# Reshaping a minibinder's interface with a flavodoxin domain

Target, a flavodoxin domain-containing protein from Lacticaseibacillus (possibly one domain of it): MGQTVIVYSSQTGFTQGYALWIARVLHCEVLDVAFVTPDDLIHTRLVIYGAHATKRGGVAGFRPFYQQYQLALPHQLIVFGTGLLPPTQIDLQQLRQHTFRSCHTQPQLFYFDGEMNPDTMPLRIKLPYYSQKRKLKEKPPAGGVGAVRPLLDEVARLEASGAI

Starting design, an 81-residue minibinder: MKWKDLSFPELEELQKKRLREELKKRGIDVKFALAIGIDKSGDYVFNVKLIGVPEDSPEYKIAKKWIDRENEKLLKELEEE

The site on the target spanned a helix bearing Gln16, Leu20 and Arg24, a strand from Glu29 to Asp32 followed by Phe35, and a loop from Pro118 to Arg124. The binder met the loop with its N-terminal segment and laid its first strand alongside the target's strand.

All structures and binding effects described here were computed, not measured. Each mutant was made from the best design so far, the incumbent, and compared with it.

## 1. Positions 36 and 44

The first mutant had leucine in place of Ile36 and proline in place of Tyr44. The backbone of Ile36 had hydrogen-bonded to target Tyr8, while Tyr44 had rested against target Leu20, Arg24 and Leu127.

The pair was predicted to be harmful and was dropped. Leu36 kept the hydrogen bond, but Pro44 reached only target Leu127, and the binder shifted. Proline lacks both an aromatic ring and the backbone NH used in strand pairing, making it the likelier cause.

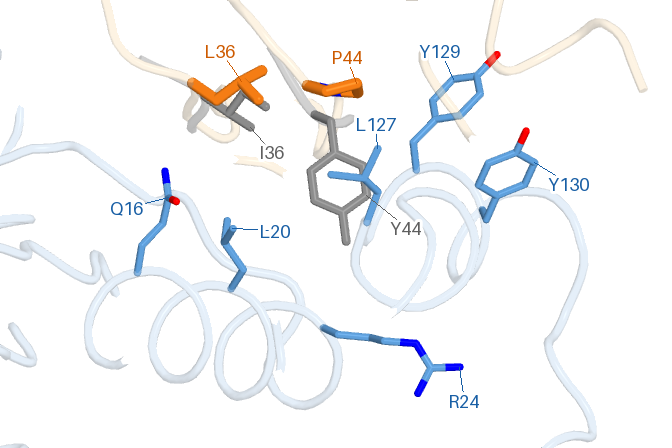
Proline in place of Tyr44 and leucine in place of Ile36, with old side chains gray, new ones orange, and target residues, including Leu20, Arg24 and Leu127, blue. Dashes in these pictures mark polar contacts in a single prediction; the text goes by what most predictions agree on, which may be fewer bonds.

## 2. Positions 4, 9 and 48

Next came alanine in place of Lys4, arginine in place of Pro9 and phenylalanine in place of Val48. Lys4 had made backbone hydrogen bonds with target Leu123 and Arg124, Pro9 had touched target Asp119, and Val48 had grazed target Phe35.

By the model, this mutant was less likely to bind. Ala4 lost the backbone bond to target Arg124, Arg9 lay against target Gly13 instead of Asp119, and Phe48 remained peripheral. A looser hold on the target's loop may have been responsible.

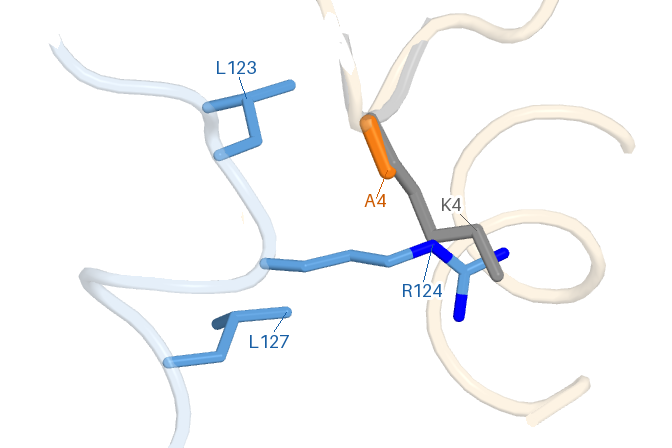
Alanine in place of Lys4, beside target Leu123, Arg124 and Leu127.

## 3. Positions 9 and 49

This mutant carried serine in place of Pro9, the neighbor of target Asp119, and arginine in place of Lys49. The lysine had lain against target Phe35 and hydrogen-bonded to the backbone of target Ala34.

The substitutions were predicted to be harmful. Ser9 formed hydrogen bonds with target Asp119, while Arg49 stayed against target Phe35 but lost the bond to Ala34. That loss, or giving up proline's rigidity, may have outweighed the gain.

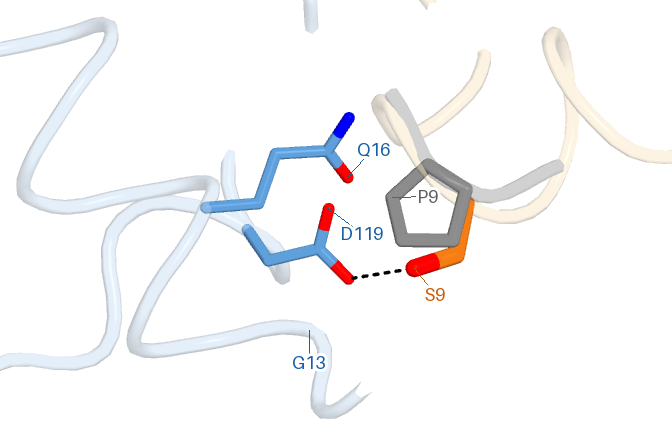
Serine in place of Pro9, near target Gly13, Gln16 and Asp119.

## 4. Positions 12, 33 and 37

Glutamine went in place of both Glu12 and Ala33, and tryptophan in place of Gly37. Glu12 had hydrogen-bonded to target Gln16, Ala33 had touched target Phe35, and Gly37 had skimmed target Leu20 and Val30.

The mutant was far less likely to bind, by the model, and could not be placed reliably on the target. Tryptophan may have been too bulky for a strand position that had held glycine, though its effect was not isolated.

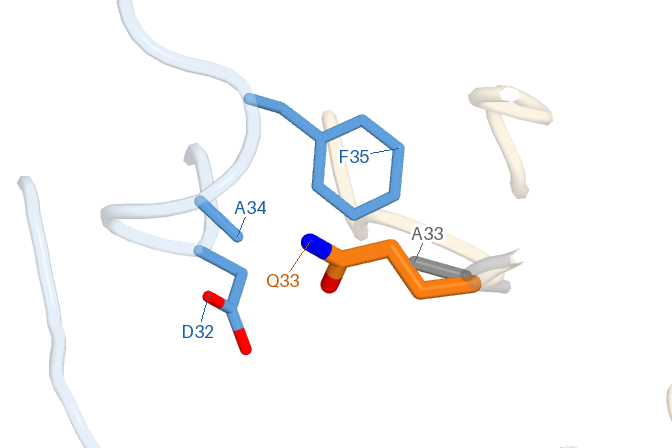
Glutamine in place of Ala33, overlaid on the incumbent's pose near target Asp32, Ala34 and Phe35.

## 5. Position 12

A single substitution put arginine in place of Glu12, the first-helix residue hydrogen-bonded to target Gln16.

It was predicted to be harmful, leaving the starting design as incumbent. Arg12 only brushed target Gln16. Glutamate can accept a hydrogen bond from an amide, whereas arginine's longer, positive side chain is a donor, which plausibly explained the loss.

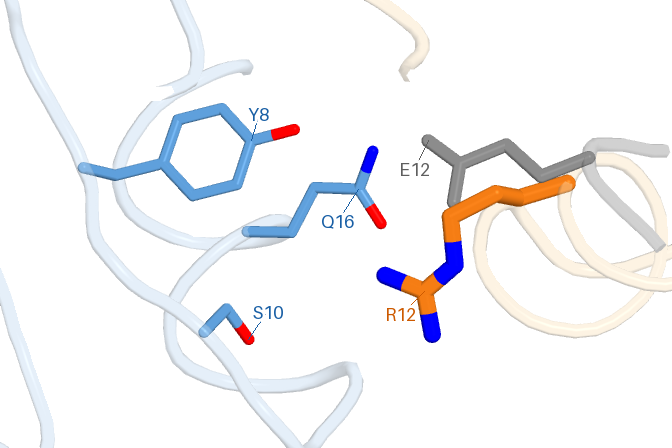
Arginine in place of Glu12, with target Tyr8, Ser10 and Gln16.

## 6. Positions 34, 38 and 78

Here the binder had tyrosine in place of Leu34, lysine in place of Ile38 and phenylalanine in place of Leu78. Leu34 had scarcely reached target Phe35. Ile38 had nestled against target Leu20 and Val30, pairing backbones with the latter, and Leu78 had met target Leu123 and Leu127.

The combination was predicted to be very harmful, and no dependable arrangement of the complex emerged. Forcing lysine's charge into a hydrophobic contact was one possible cause, although either new ring could also have interfered.

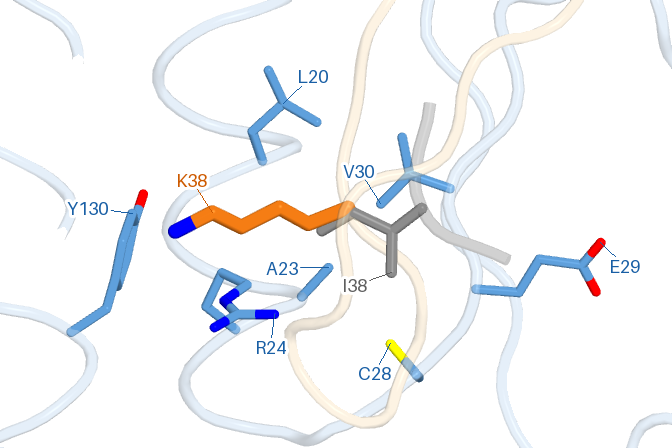
Lysine in place of Ile38, overlaid on the incumbent's pose near target Leu20, Ala23, Arg24 and Val30.

## 7. Positions 9, 47 and 78

This mutant combined lysine in place of Pro9, arginine in place of Asn47 and methionine in place of Leu78. Pro9 had contacted target Asp119, Asn47 target Phe35, and Leu78 target Leu123 and Leu127.

By the model it was more likely to bind, and it became the incumbent. From the second strand, Arg47 formed a salt bridge with target Glu29, hydrogen-bonded to the backbone of target Val30, and lay along target Leu31 and Phe35. Lys9 touched target Asp119 and Met78 touched target Leu123, while binder Ile36 lost its bond to target Tyr8. Arginine's reach and charge offered the likeliest explanation, but the credit belonged to the set.

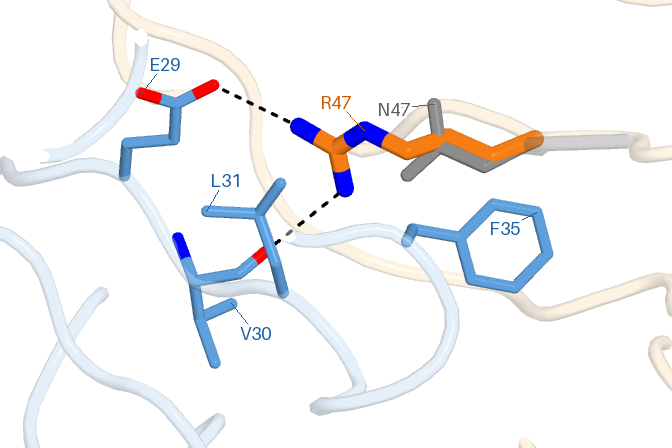
Arginine in place of Asn47, with target Glu29, Val30, Leu31 and Phe35.

## 8. Positions 9, 44 and 48

The new incumbent received glutamate in place of Lys9, phenylalanine in place of Tyr44 and alanine in place of Val48. Lys9 had met target Asp119, Tyr44 had leaned on target Arg24 and Leu123, and Val48 had grazed target Phe35.

Binding became far less likely, by the model. Glu9 left target Asp119 to hydrogen-bond with the backbone of target Gly13, Phe44 rested on target Leu20, and Ala48 remained marginal. Repulsion between the acidic side chains may have contributed, as may losing tyrosine's hydroxyl.

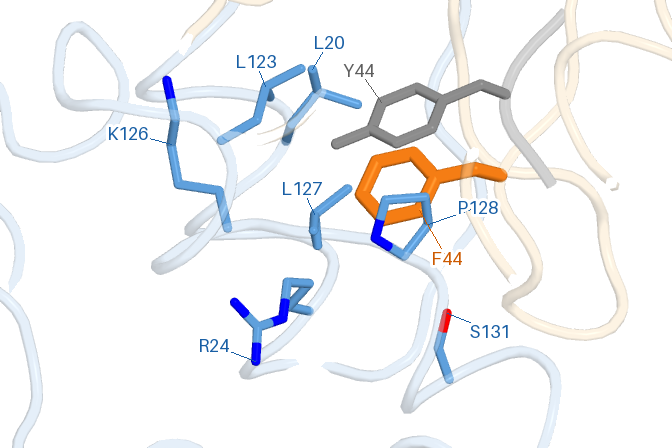
Phenylalanine in place of Tyr44, near target Leu20, Arg24 and Leu123.

## 9. Positions 9, 34 and 39

Threonine in place of Lys9 came with phenylalanine in place of Leu34 and tyrosine in place of Asp39. Lys9 had sat against target Asp119. Leu34 had only brushed target Phe35, and Asp39 target Cys28 and Glu29.

These substitutions were predicted to be very harmful and were discarded. Thr9 hydrogen-bonded to target Asp119, and both new rings stayed at the fringe of the interface. The contacts did not explain so large a decline.

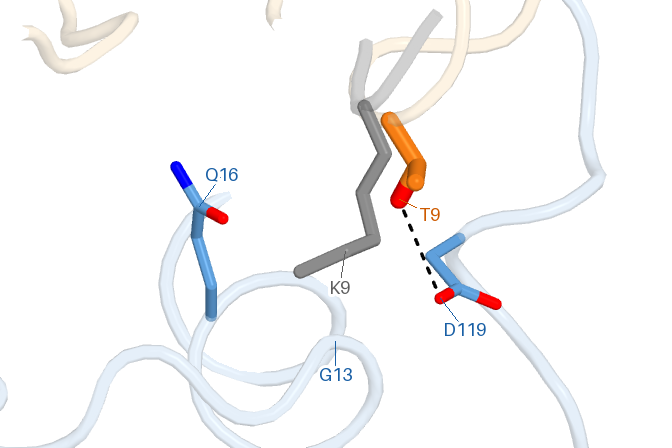
Threonine in place of Lys9, beside target Gly13, Gln16 and Asp119.

## 10. Position 33

In the binder's first strand, isoleucine was put in place of Ala33, which had touched target Phe35.

The substitution was predicted to be helpful and was carried forward. Ile33 kept the same partner, and binder Tyr44 gained a hydrogen bond to target Arg24. The larger hydrophobic side chain probably covered the aromatic ring better than alanine's methyl group had.

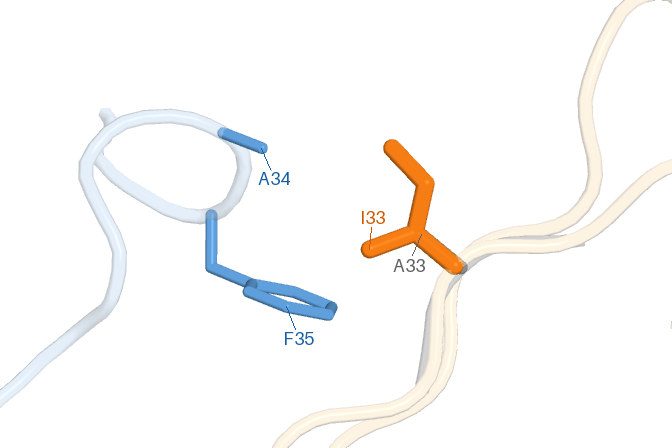
Isoleucine in place of Ala33, with target Ala34 and Phe35.

## 11. Positions 4 and 36

This mutant had threonine in place of Lys4 and leucine in place of Ile36. Lys4 had paired its backbone with target Leu123 and Arg124. By now Ile36 touched target Leu123, and its backbone bonded to target Gln16.

The pair was predicted to be harmless but brought no gain, so the incumbent stayed. Those backbone bonds survived, although Leu36 no longer reached target Leu123 and binder Tyr44 lost its bond to target Arg24. Both positions seemed to work mainly through the backbone.

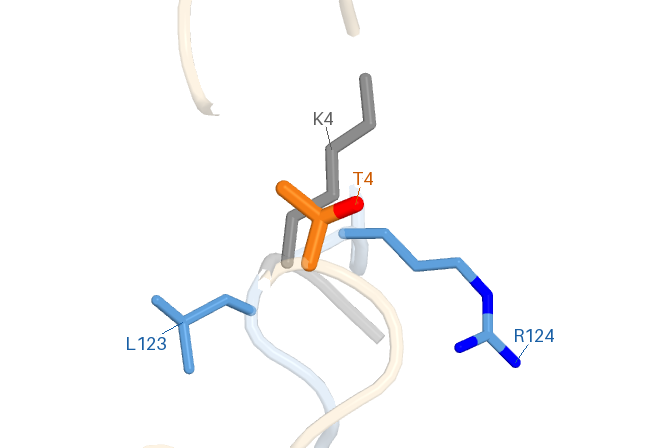
Threonine in place of Lys4, beside target Leu123 and Arg124.

## 12. Positions 8 and 44

Tryptophan was placed twice, in place of Phe8 and of Tyr44. Phe8 had lain against target Gly17, Leu20 and Leu123. Tyr44 had contacted target Leu123 and hydrogen-bonded to target Arg24.

More likely to bind by the model, this mutant took over as incumbent. Trp8 spread across target Gly13, Gln16, Gly17, Leu20 and Asp119, while Trp44 met target Leu20, Arg24 and Leu123. Binder Ile38 lost contact with target Leu20, and binder Lys40 its salt bridge to target Glu29. Glycines leave the backbone exposed, so the target probably had room there for a broad, flat ring.

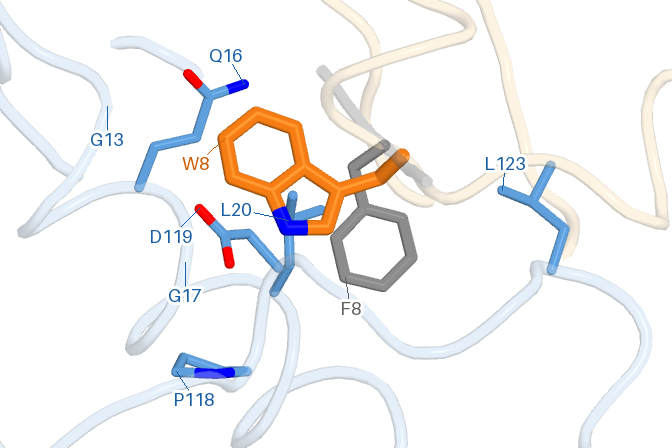
Tryptophan in place of Phe8, with target Gly13, Gln16, Gly17, Leu20 and Asp119.

## 13. Position 44

Tyrosine returned in place of Trp44, which had rested on target Leu20, Arg24 and Leu123.

The reversal was predicted to be harmless, with no advantage, and Trp44 was retained. Tyr44 touched target Leu20 and Arg24, and the binder shifted, bringing its Trp8 against target Leu123 but parting its Lys4 from target Arg24. Either ring apparently served at position 44.

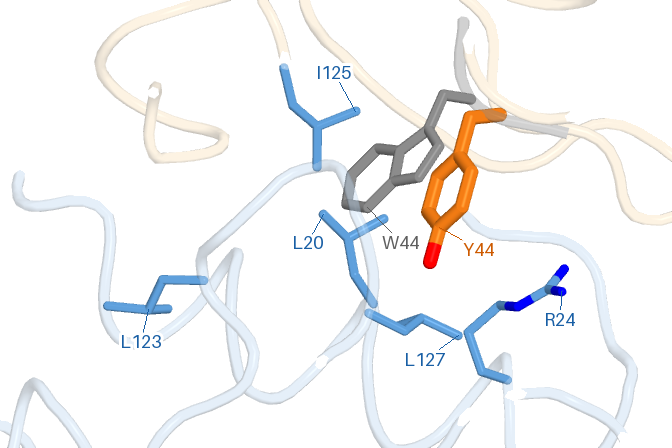
Tyrosine in place of Trp44, near target Leu20, Arg24 and Leu123.

## 14. Position 8

Phenylalanine returned in place of Trp8, whose contacts had run from target Gly13 to Leu20 and across to Asp119.

This reversal left the design less likely to bind, by the model, so Trp8 stayed. Phe8 kept most of those partners and added target Pro118, but missed target Gly13. Together, the reversals pointed to Trp8 as the main source of the predicted gain in mutant 12, perhaps through its wider reach.

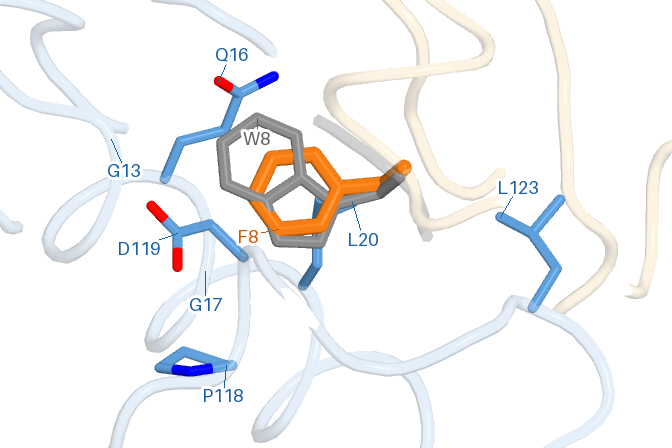
Phenylalanine in place of Trp8, with target Gly13, Gly17, Leu20 and Pro118.

## 15. Positions 40 and 74

Leucine in place of Lys40 was paired with tyrosine in place of Leu74. From a loop, Lys40 had touched target Glu29, while Leu74 in the second helix had hardly reached target Leu123.

The pair was predicted to be very harmful and was not kept. Leu40 stayed against target Glu29 and Tyr74 pressed on target Leu123, which lost its backbone bond with binder Lys4 and its contact with binder Met78. Binder Trp8 gained hydrogen bonds to the target's loop. Crowding around target Leu123, or removing a positive charge beside target Glu29, may have outweighed those gains.

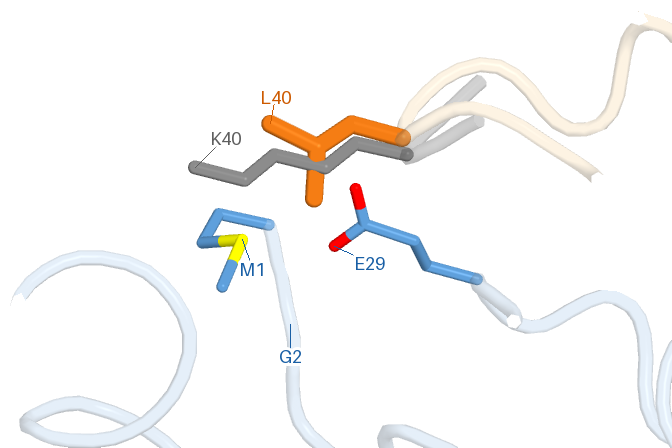
Leucine in place of Lys40, near target Met1, Gly2 and Glu29.

## The resulting design

The best design was mutant 12, far more likely to bind than the start, by the model. It carried Trp8, Lys9, Ile33, Trp44, Arg47 and Met78.

Final sequence: MKWKDLSWKELEELQKKRLREELKKRGIDVKFILAIGIDKSGDWVFRVKLIGVPEDSPEYKIAKKWIDRENEKLLKEMEEE

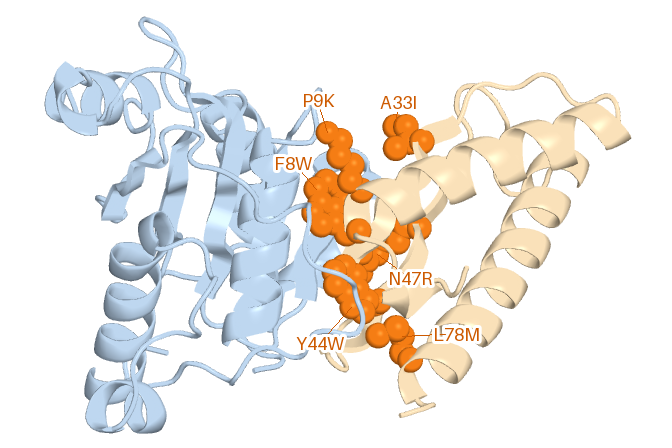
The final complex, with the target pale blue, the binder pale orange and side chains that differ from the start as orange spheres.

## What this target wanted

The predictions most directly favored tryptophan at binder position 8, over target Gly13 and Gly17, isoleucine at 33 against target Phe35, and glutamate rather than arginine at 12, facing target Gln16. Position 44 accepted tyrosine or tryptophan beside target Leu20 and Arg24.

On the less certain evidence of combined substitutions, they favored positive side chains near the target's acids: lysine at 9 by target Asp119, and arginine at 47 and lysine at 40 by target Glu29. The best design also kept binder Lys49 bonded to target Ala34, and backbone pairing from binder positions 4 and 6 to the target's loop and from the hydrophobic Ile38 to target Val30.

The predictions disfavored mutants containing proline at 44, glutamate at 9, lysine at 38, or large rings at 37 or 74, although none of those substitutions was tried alone.